# Substitution by substitution: a nanobody against Rpo11

The target was Rpo11, a subunit of archaeal DNA-directed RNA polymerase, and the binder was a 117-residue nanobody.

Target sequence: MKINILERSDKEIYVEMDITDMTLLHPLVEVLIRDKTVDVAEYKIGHPELDKPVLHVKTKSGKPETAIKRASKNIIETFTDLKAGFEKEF

Starting nanobody: EVQLVESGGGLVQPGGSLRLSCAASGGTLSTNIVGWFRQAPGKEREFVAAIIAFLGVSAYADSVKGRFTISADNSKNTAYLQMNSLKPEDTAVYYCAKDGLGGAADWGQGTLVTVSS

Here is the predicted structure of the unmutated complex.
């Protein structure tokens, strides 16, 4: 896993992510925005070929790292409900 | 276009260990949710474990917590399920799955694990 904390304070964090597939960034931000402890949640990509995505989270209460962890668990929860229709004999 | 291939299943005695592998081609595992499900004869498929590797977050079903460990090796585009202290109740076909959220999940063909004395 390749994350790099660019800036960090008590209520605000900027995290650079060394990733090429951004499939989870939009859902992650969507969960964070709905979190009542979160003031700002966004990501910026910059130049698609040269820049890495940066996640920006600012909280009203609690630490931004805690909000990110909570959001990540919510995303995994949707995965646990995968129930392919494998009602076949074996 | 993504293909998932499970391996490492087999016959093992109760209390033994196995490590399952899920190798991916045609896509990456590290930026997605990757996990394992299992289906025993006559039962519904159930969740076993999942990981979001780039966030360092994993989750486990209560029935395997403390005994199974999910991990990923990004350089090999492979997820692993280390299964320790195996019980007859763990007997099932184990499936690897990859989900990009909002898209269709990709599934492997399954690998059989039999835990029997």
């Amino acid at each position: 896993m390749k994350i790099n904390i660019l800036e960090r304070s008590d209520k605000e964090i900027y995290v650079e992510m060394d990733i090429t597939d951004m499939t989870l960034l939009h859902p992650l931000v969507e969960v964070l925005i709905r979190d009542k402890t979160v003031d700002v949640a966004e990501y910026k990509i910059g130049h698609p070929e040269l820049d890495k995505p940066v996640l920006h989270v600012k909280t009203k209460s609690g630490k931004p790292e805690t909000a990110i962890k909570r959001a990540s668990k919510n995303i995994i929860e949707t995965f646990t409900d995968l129930k392919a229709g494998f009602e076949k004999e074996f | 276009e993504v293909q998932l291939v499970e391996s490492g299943g087999g016959l093992v005695q109760p209390g033994g260990s196995l490590r399952l592998s899920c190798a991916a081609s045609g896509g990456t595992l590290s930026t997605n949710i990757v996990g394992w499900f299992r289906q025993a004869p006559g039962k519904e498929r159930e969740f076993v474990a999942a990981i979001i590797a780039f966030l360092g977050v994993s989750a486990y079903a209560d029935s395997v917590k403390g005994r199974f460990t999910i991990s990923a090796d990004n350089s090999k585009n492979t997820a692993y399920l280390q299964m320790n202290s195996l019980k007859p109740e763990d007997t099932a076909v184990y499936y690897c799955a990859k989900d990009g959220l909002g898209g269709a999940a990709d599934w492997g063909q399954g690998t059989l694990v039999t835990v029997s004395s």

Residues are numbered sequentially along each chain, not by an antibody scheme. All structures and binding outcomes here were computed, and none was measured experimentally.

The site was largely helical and hydrophobic. The nanobody's CDR2 loop lay against target Met17, Leu24, Ile75 and Ile76, while CDR3 and the framework helped cover target Phe79. In CDR1, Thr31 and Asn32 hydrogen-bonded to Asp21 on a target loop.

## 1. Ala50 to Asp, Ser58 to Val

These CDR2 substitutions were predicted to reduce affinity relative to the starting design. Ala50 had rested against target Phe79, and Ser58 had grazed target Ile76. The variant could not be placed reliably. Burying a carboxylate beside an aromatic ring is a plausible cost, though neither change was isolated.

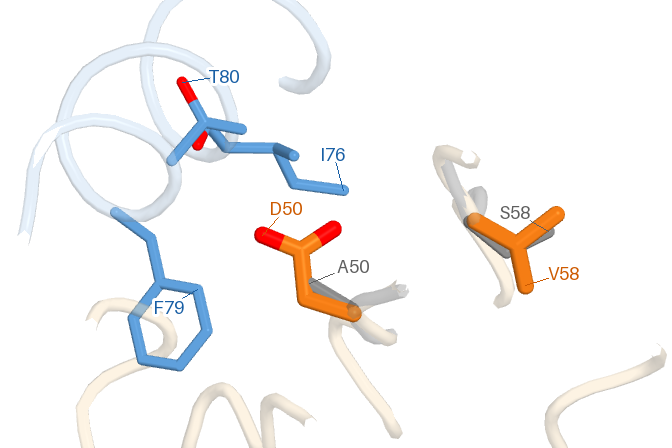
Ala50 to Asp and Ser58 to Val, overlaid on the earlier pose, with old side chains gray, new ones orange, and target Ile76, Phe79 and Thr80 blue. Throughout, dashed lines are the polar contacts of just the one model drawn; the text counts only contacts that most of the models share.

## 2. Thr31 to Asn, Val57 to Leu

This variant was modelled as binding more weakly than the current lead, still the starting design. Thr31 had contacted target Ile19 and Asp21, and Val57 had met target Ser72 and Ile76. Their compact, beta-branched shapes may have fitted better, but no dependable pose emerged to confirm it.

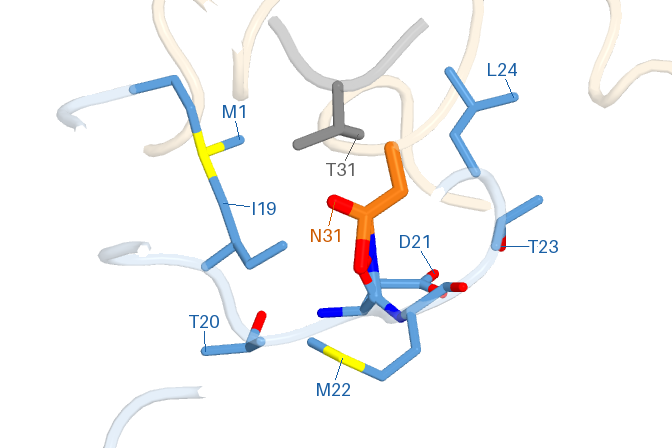
Thr31 to Asn near target Ile19, Thr20 and Asp21.

## 3. Leu55 to Phe

Carrying Phe55 in CDR2, the binder was predicted to attach about as firmly as before. Leucine had only skimmed target Met17, Leu28 and Ser72, whereas the larger ring settled against Leu28 and Ile68. Binder Phe54 lost target Leu24, perhaps offsetting that gain. The substitution was not kept.

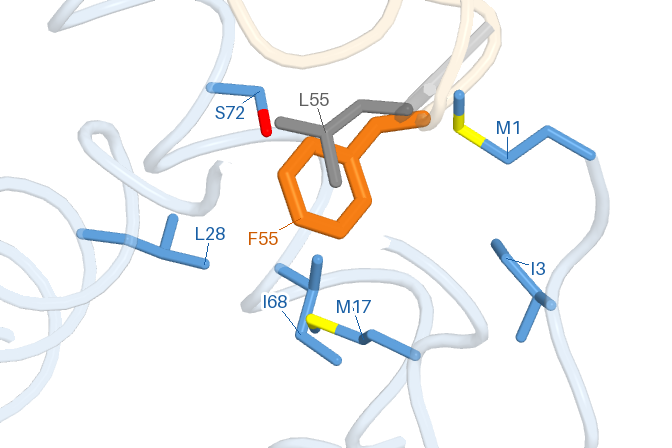
Leu55 to Phe among target Met17, Leu28, Ile68 and Ser72.

## 4. Phe54 to His, Leu55 to Lys

With these CDR2 substitutions, the binder was expected to bind less tightly. Phe54 had covered target Met1, Met17, Ile19 and Leu24. The new pose was uncertain, but such a greasy patch probably offered little compensation for stripping water from histidine and lysine.

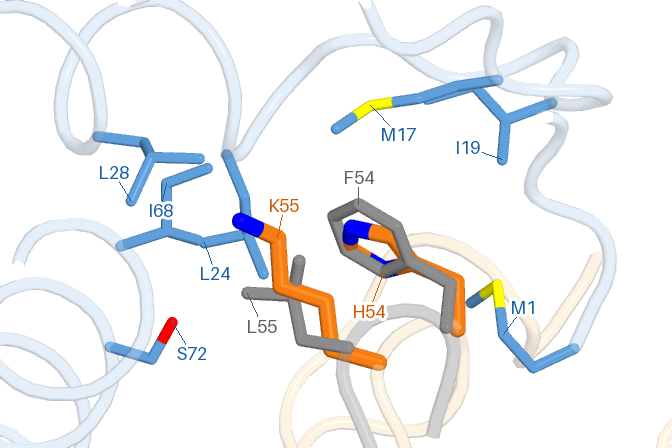
Phe54 to His and Leu55 to Lys, overlaid on the earlier pose near target Met17, Leu24 and Leu28.

## 5. Phe54 to Val

Valine here was predicted to roughly preserve affinity, and the current lead stayed. Of the ring's target partners, it retained only Ile19. However, binder Leu55 picked up target Leu24, and binder Val57 reached target Lys73, suggesting that neighbours could compensate for a smaller hydrophobic residue.

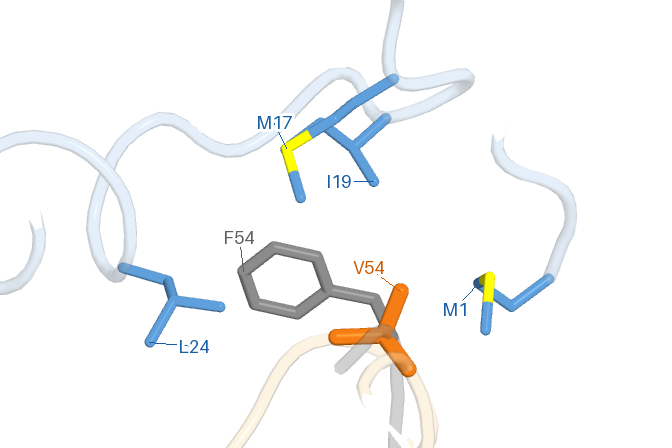
Phe54 to Val beside target Met1, Met17, Ile19 and Leu24.

## 6. Thr31 to Ile, Ala50 to Gly, Ile52 to Thr, Phe54 to Leu

This combination bound more weakly than the current lead in the predictions, with no trustworthy pose. It removed the hydroxyl near target Asp21, the methyl against Phe79, and hydrophobic bulk over Leu24 and its surroundings. Any of those losses could have mattered.

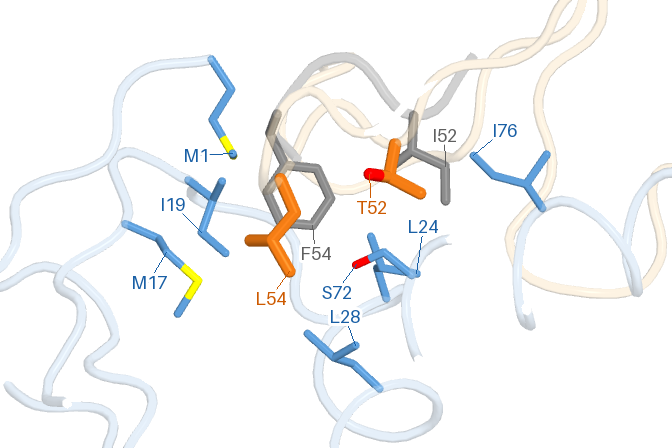
Phe54 to Leu and Ile52 to Thr near target Met17, Leu24 and Ile76.

## 7. Asn32 to Asp, Phe54 to Tyr, Leu55 to Asp, Leu101 to Pro

Carrying these changes, the binder was predicted to attach less firmly, and its position was unresolved. Asn32 had hydrogen-bonded to target Asp21, which an aspartate might repel. Asp55 would bring charge toward target Leu28, while proline might disturb CDR3 where Leu101 had covered target Leu24, Pro27 and Ile75.

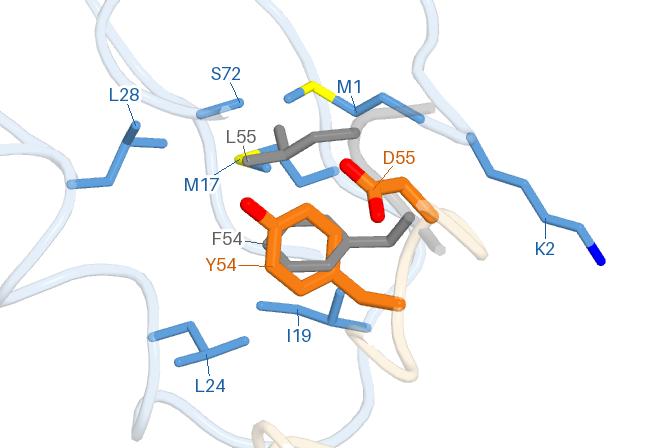
Phe54 to Tyr and Leu55 to Asp near target Met17, Ile19 and Leu28.

## 8. Ala104 to Ser

With Ser104, the binder was expected to bind about as tightly. Neither residue at this CDR3 position made lasting contact with the target, so the hydroxyl apparently had little to offer. The starting design remained the current lead.

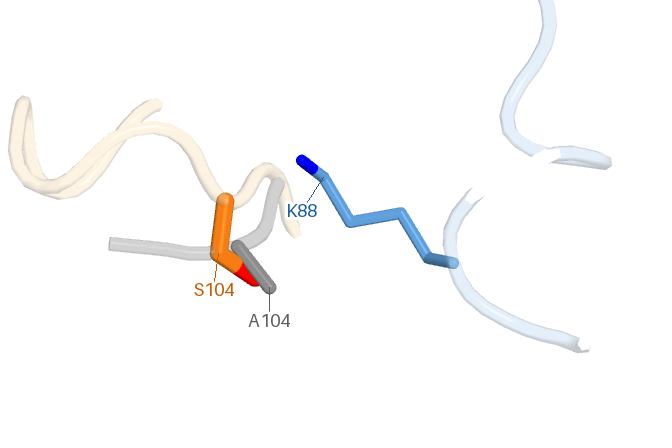
Ala104 to Ser, shown with target Lys88.

## 9. Leu29 to Ile, Phe54 to Val, Leu55 to Phe, Asp99 to Ile

Together, these substitutions were predicted to enhance affinity, and the variant became the current lead. The pose shifted: Val54 met target Ile3, and Phe55 nestled among target Met17, Leu28, Ile68 and Ser72. In CDR3, Ile99 replaced a charged side chain against target Phe79, and neighbouring Lys98 gained a salt bridge to target Asp21. Position 29 made no consistent contact before or after.

Val54 and Phe55 had each been about neutral alone. The gain may have come from pairing them, from giving target Phe79 a nonpolar partner, or both.

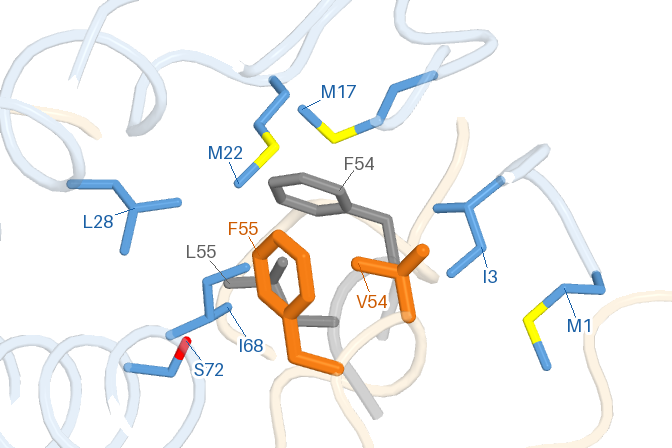
Leu55 to Phe and Phe54 to Val among target Ile3, Met17, Leu28 and Ile68.

## 10. Thr28 to Pro, Val54 to Ile

This variant was modelled as binding about as strongly as the new lead and was not kept. Ile54 added target Met17 to its contact with Ile3, but binder Ile99 lost target Phe79. In CDR1, proline gave up only a faint touch on target Thr20.

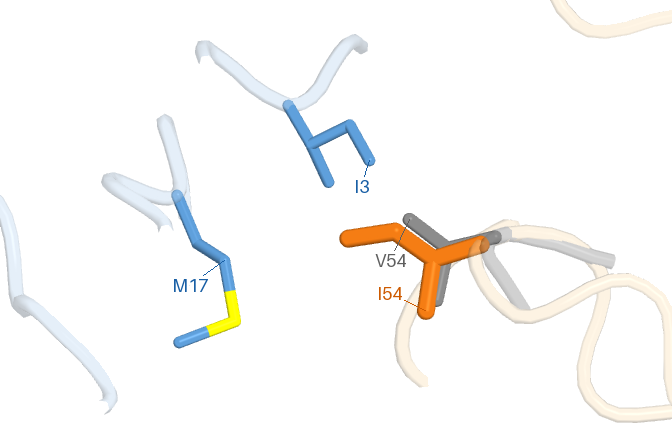
Val54 to Ile beside target Ile3 and Met17.

## 11. Asn32 to Lys, Val57 to Arg, Ile99 to Pro, Gly102 to Asp

Carrying this set, the binder was predicted to attach far less firmly and could not be positioned with confidence. Val57 had lain against target Lys69, Ser72, Lys73 and Ile76, where arginine could suffer crowding and charge repulsion. The other substitutions put the hydrogen bond to target Asp21 and the cover over Phe79 at risk, so no single cause could be assigned.

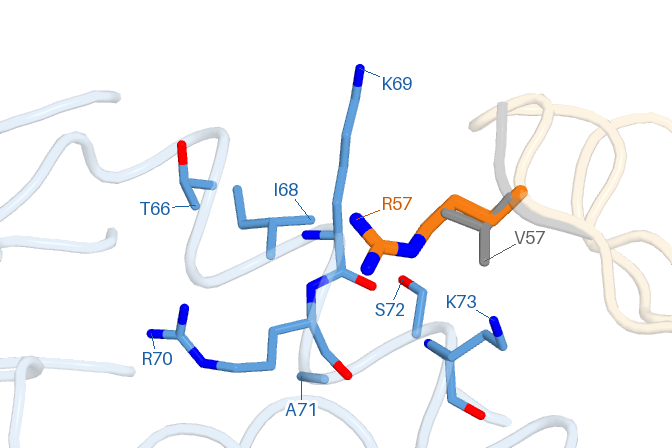
Val57 to Arg, overlaid on the earlier pose near target Lys69, Ser72 and Lys73.

## 12. Gly56 to Asp, Leu101 to Phe

With this pair, the binder was expected to bind more tightly, and both substitutions were carried forward. Leu101 had contacted target Thr23, Pro27 and Phe79. Phenylalanine kept those and added Leu24 and Ile75, although binder Lys98 lost its salt bridge. Broader hydrophobic coverage is the likelier explanation, since position 56 never steadily engaged the target, but Asp56 could have contributed indirectly.

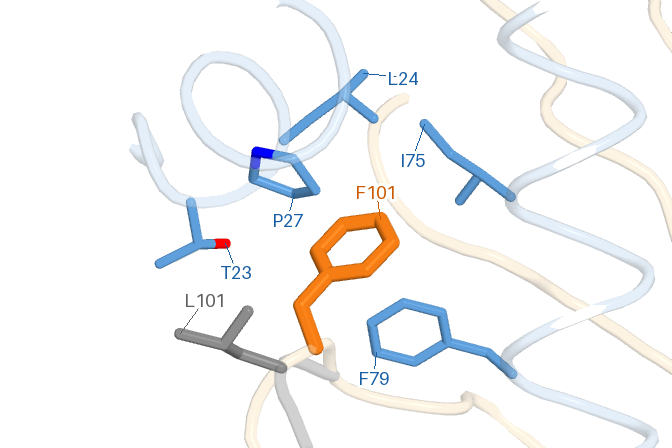
Leu101 to Phe among target Thr23, Leu24, Pro27, Ile75 and Phe79.

## 13. Ile52 to Leu

This CDR2 substitution was predicted to enhance affinity greatly, making the variant the current lead. Both isomers touched target Leu24, Ser72 and Ile76, so those contacts alone did not explain the size of the gain. Moving the side-chain branch may have improved the seating: binder Ala59 gained target Lys73, and binder Ala105 gained target Lys83.

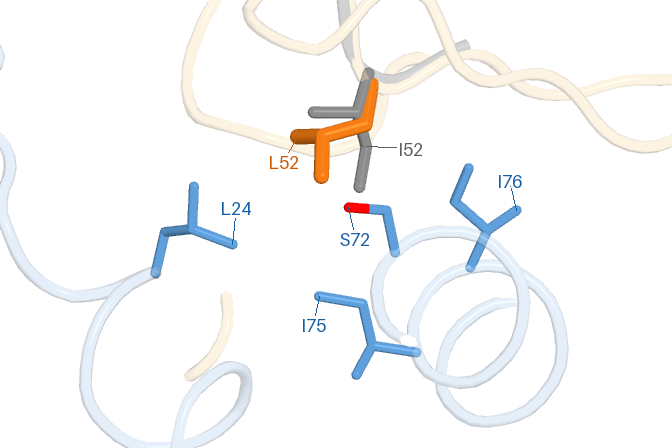
Ile52 to Leu beside target Leu24, Ser72, Ile75 and Ile76.

## 14. Ser58 to Gly

The glycine variant was computed to bind more weakly than the current lead. Position 58 only brushed target Lys73 and Ile76 either way, but its surroundings changed. Binder Val57 lost target Ile76, binder Ala59 traded Lys73 for Ile76, and binder Asn32 lost its hydrogen bond to target Asp21. Glycine's flexibility may have loosened this stretch of CDR2.

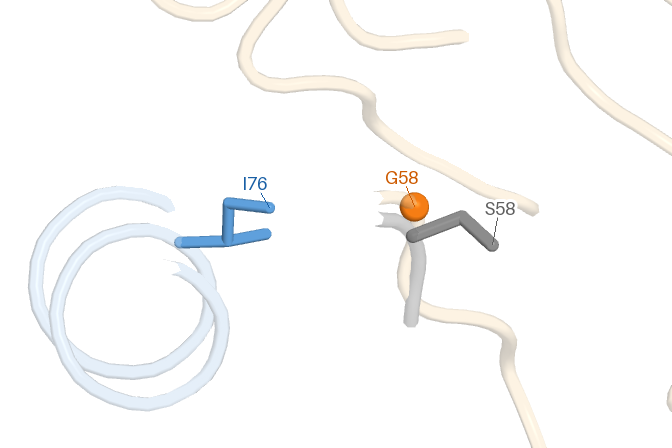
Ser58 to Gly near target Ile76.

## 15. Ala53 to Ser, Ser58 to Gly

Carrying both CDR2 substitutions, the binder was predicted to attach less firmly than the current lead. Position 53 had no stable target partner in either form. Binder Val57 and Ala59 changed contacts just as they had with Gly58 alone, pointing again to the glycine.

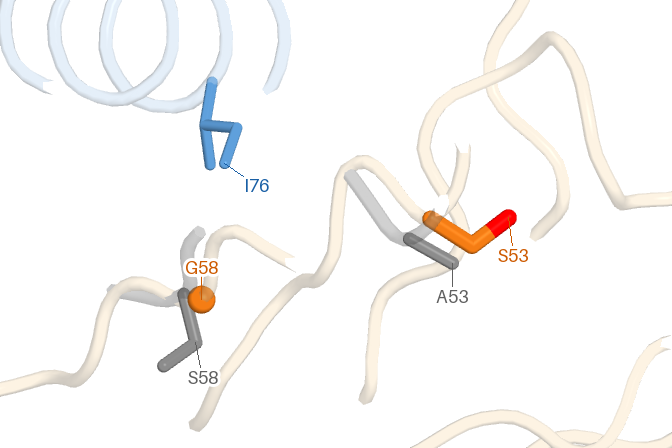
Ser58 to Gly and Ala53 to Ser, shown with target Ile76.

## 16. Ala105 to Val

With Val105 in CDR3, the binder was expected to bind about as tightly, and the current lead stayed. The side chain exchanged target Lys83 for Phe90. Meanwhile, binder Ile99 lost target Thr80 and Lys83, and binder Gly103 lost its backbone hydrogen bond to Lys83, possibly cancelling any benefit.

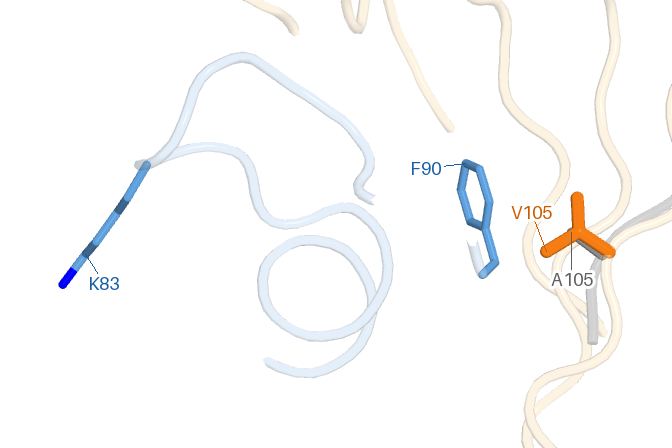
Ala105 to Val with target Lys83 and Phe90.

## The resulting design

Variant 13 was the best overall, with far stronger predicted binding than the start and a moderately confident modelled interface. It carried Leu29 to Ile, Ile52 to Leu, Phe54 to Val, Leu55 to Phe, Gly56 to Asp, Asp99 to Ile and Leu101 to Phe.

Final sequence: EVQLVESGGGLVQPGGSLRLSCAASGGTISTNIVGWFRQAPGKEREFVAAILAVFDVSAYADSVKGRFTISADNSKNTAYLQMNSLKPEDTAVYYCAKIGFGGAADWGQGTLVTVSS

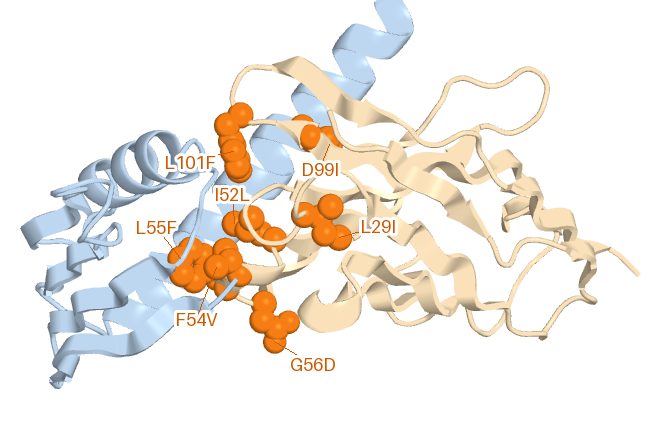
The final complex, with the target pale blue, the binder pale orange, and side chains that differ from the start as orange spheres.

## What Rpo11 wants from a binder

The predictions favored well-fitted hydrophobic side chains in CDR2 and CDR3. The clearest preference was leucine at 52, against target Leu24, Ser72 and Ile76. Favored combinations also placed Phe55 against target Met17, Leu28 and Ile68, Ile99 against target Phe79, and Phe101 across target Leu24, Pro27, Ile75 and Phe79. Position 54 was more forgiving, accepting valine for phenylalanine and later isoleucine for valine.

Around this core, the best model kept Asn32 as a hydrogen-bond partner for target Asp21, a compact Val57 against the helix, and serine at 58, where glycine was disfavored. Variants that put charge into the hydrophobic face at 50, 55 or 57, or proline at 99 or 101, all had weaker predicted binding, although each carried other substitutions too.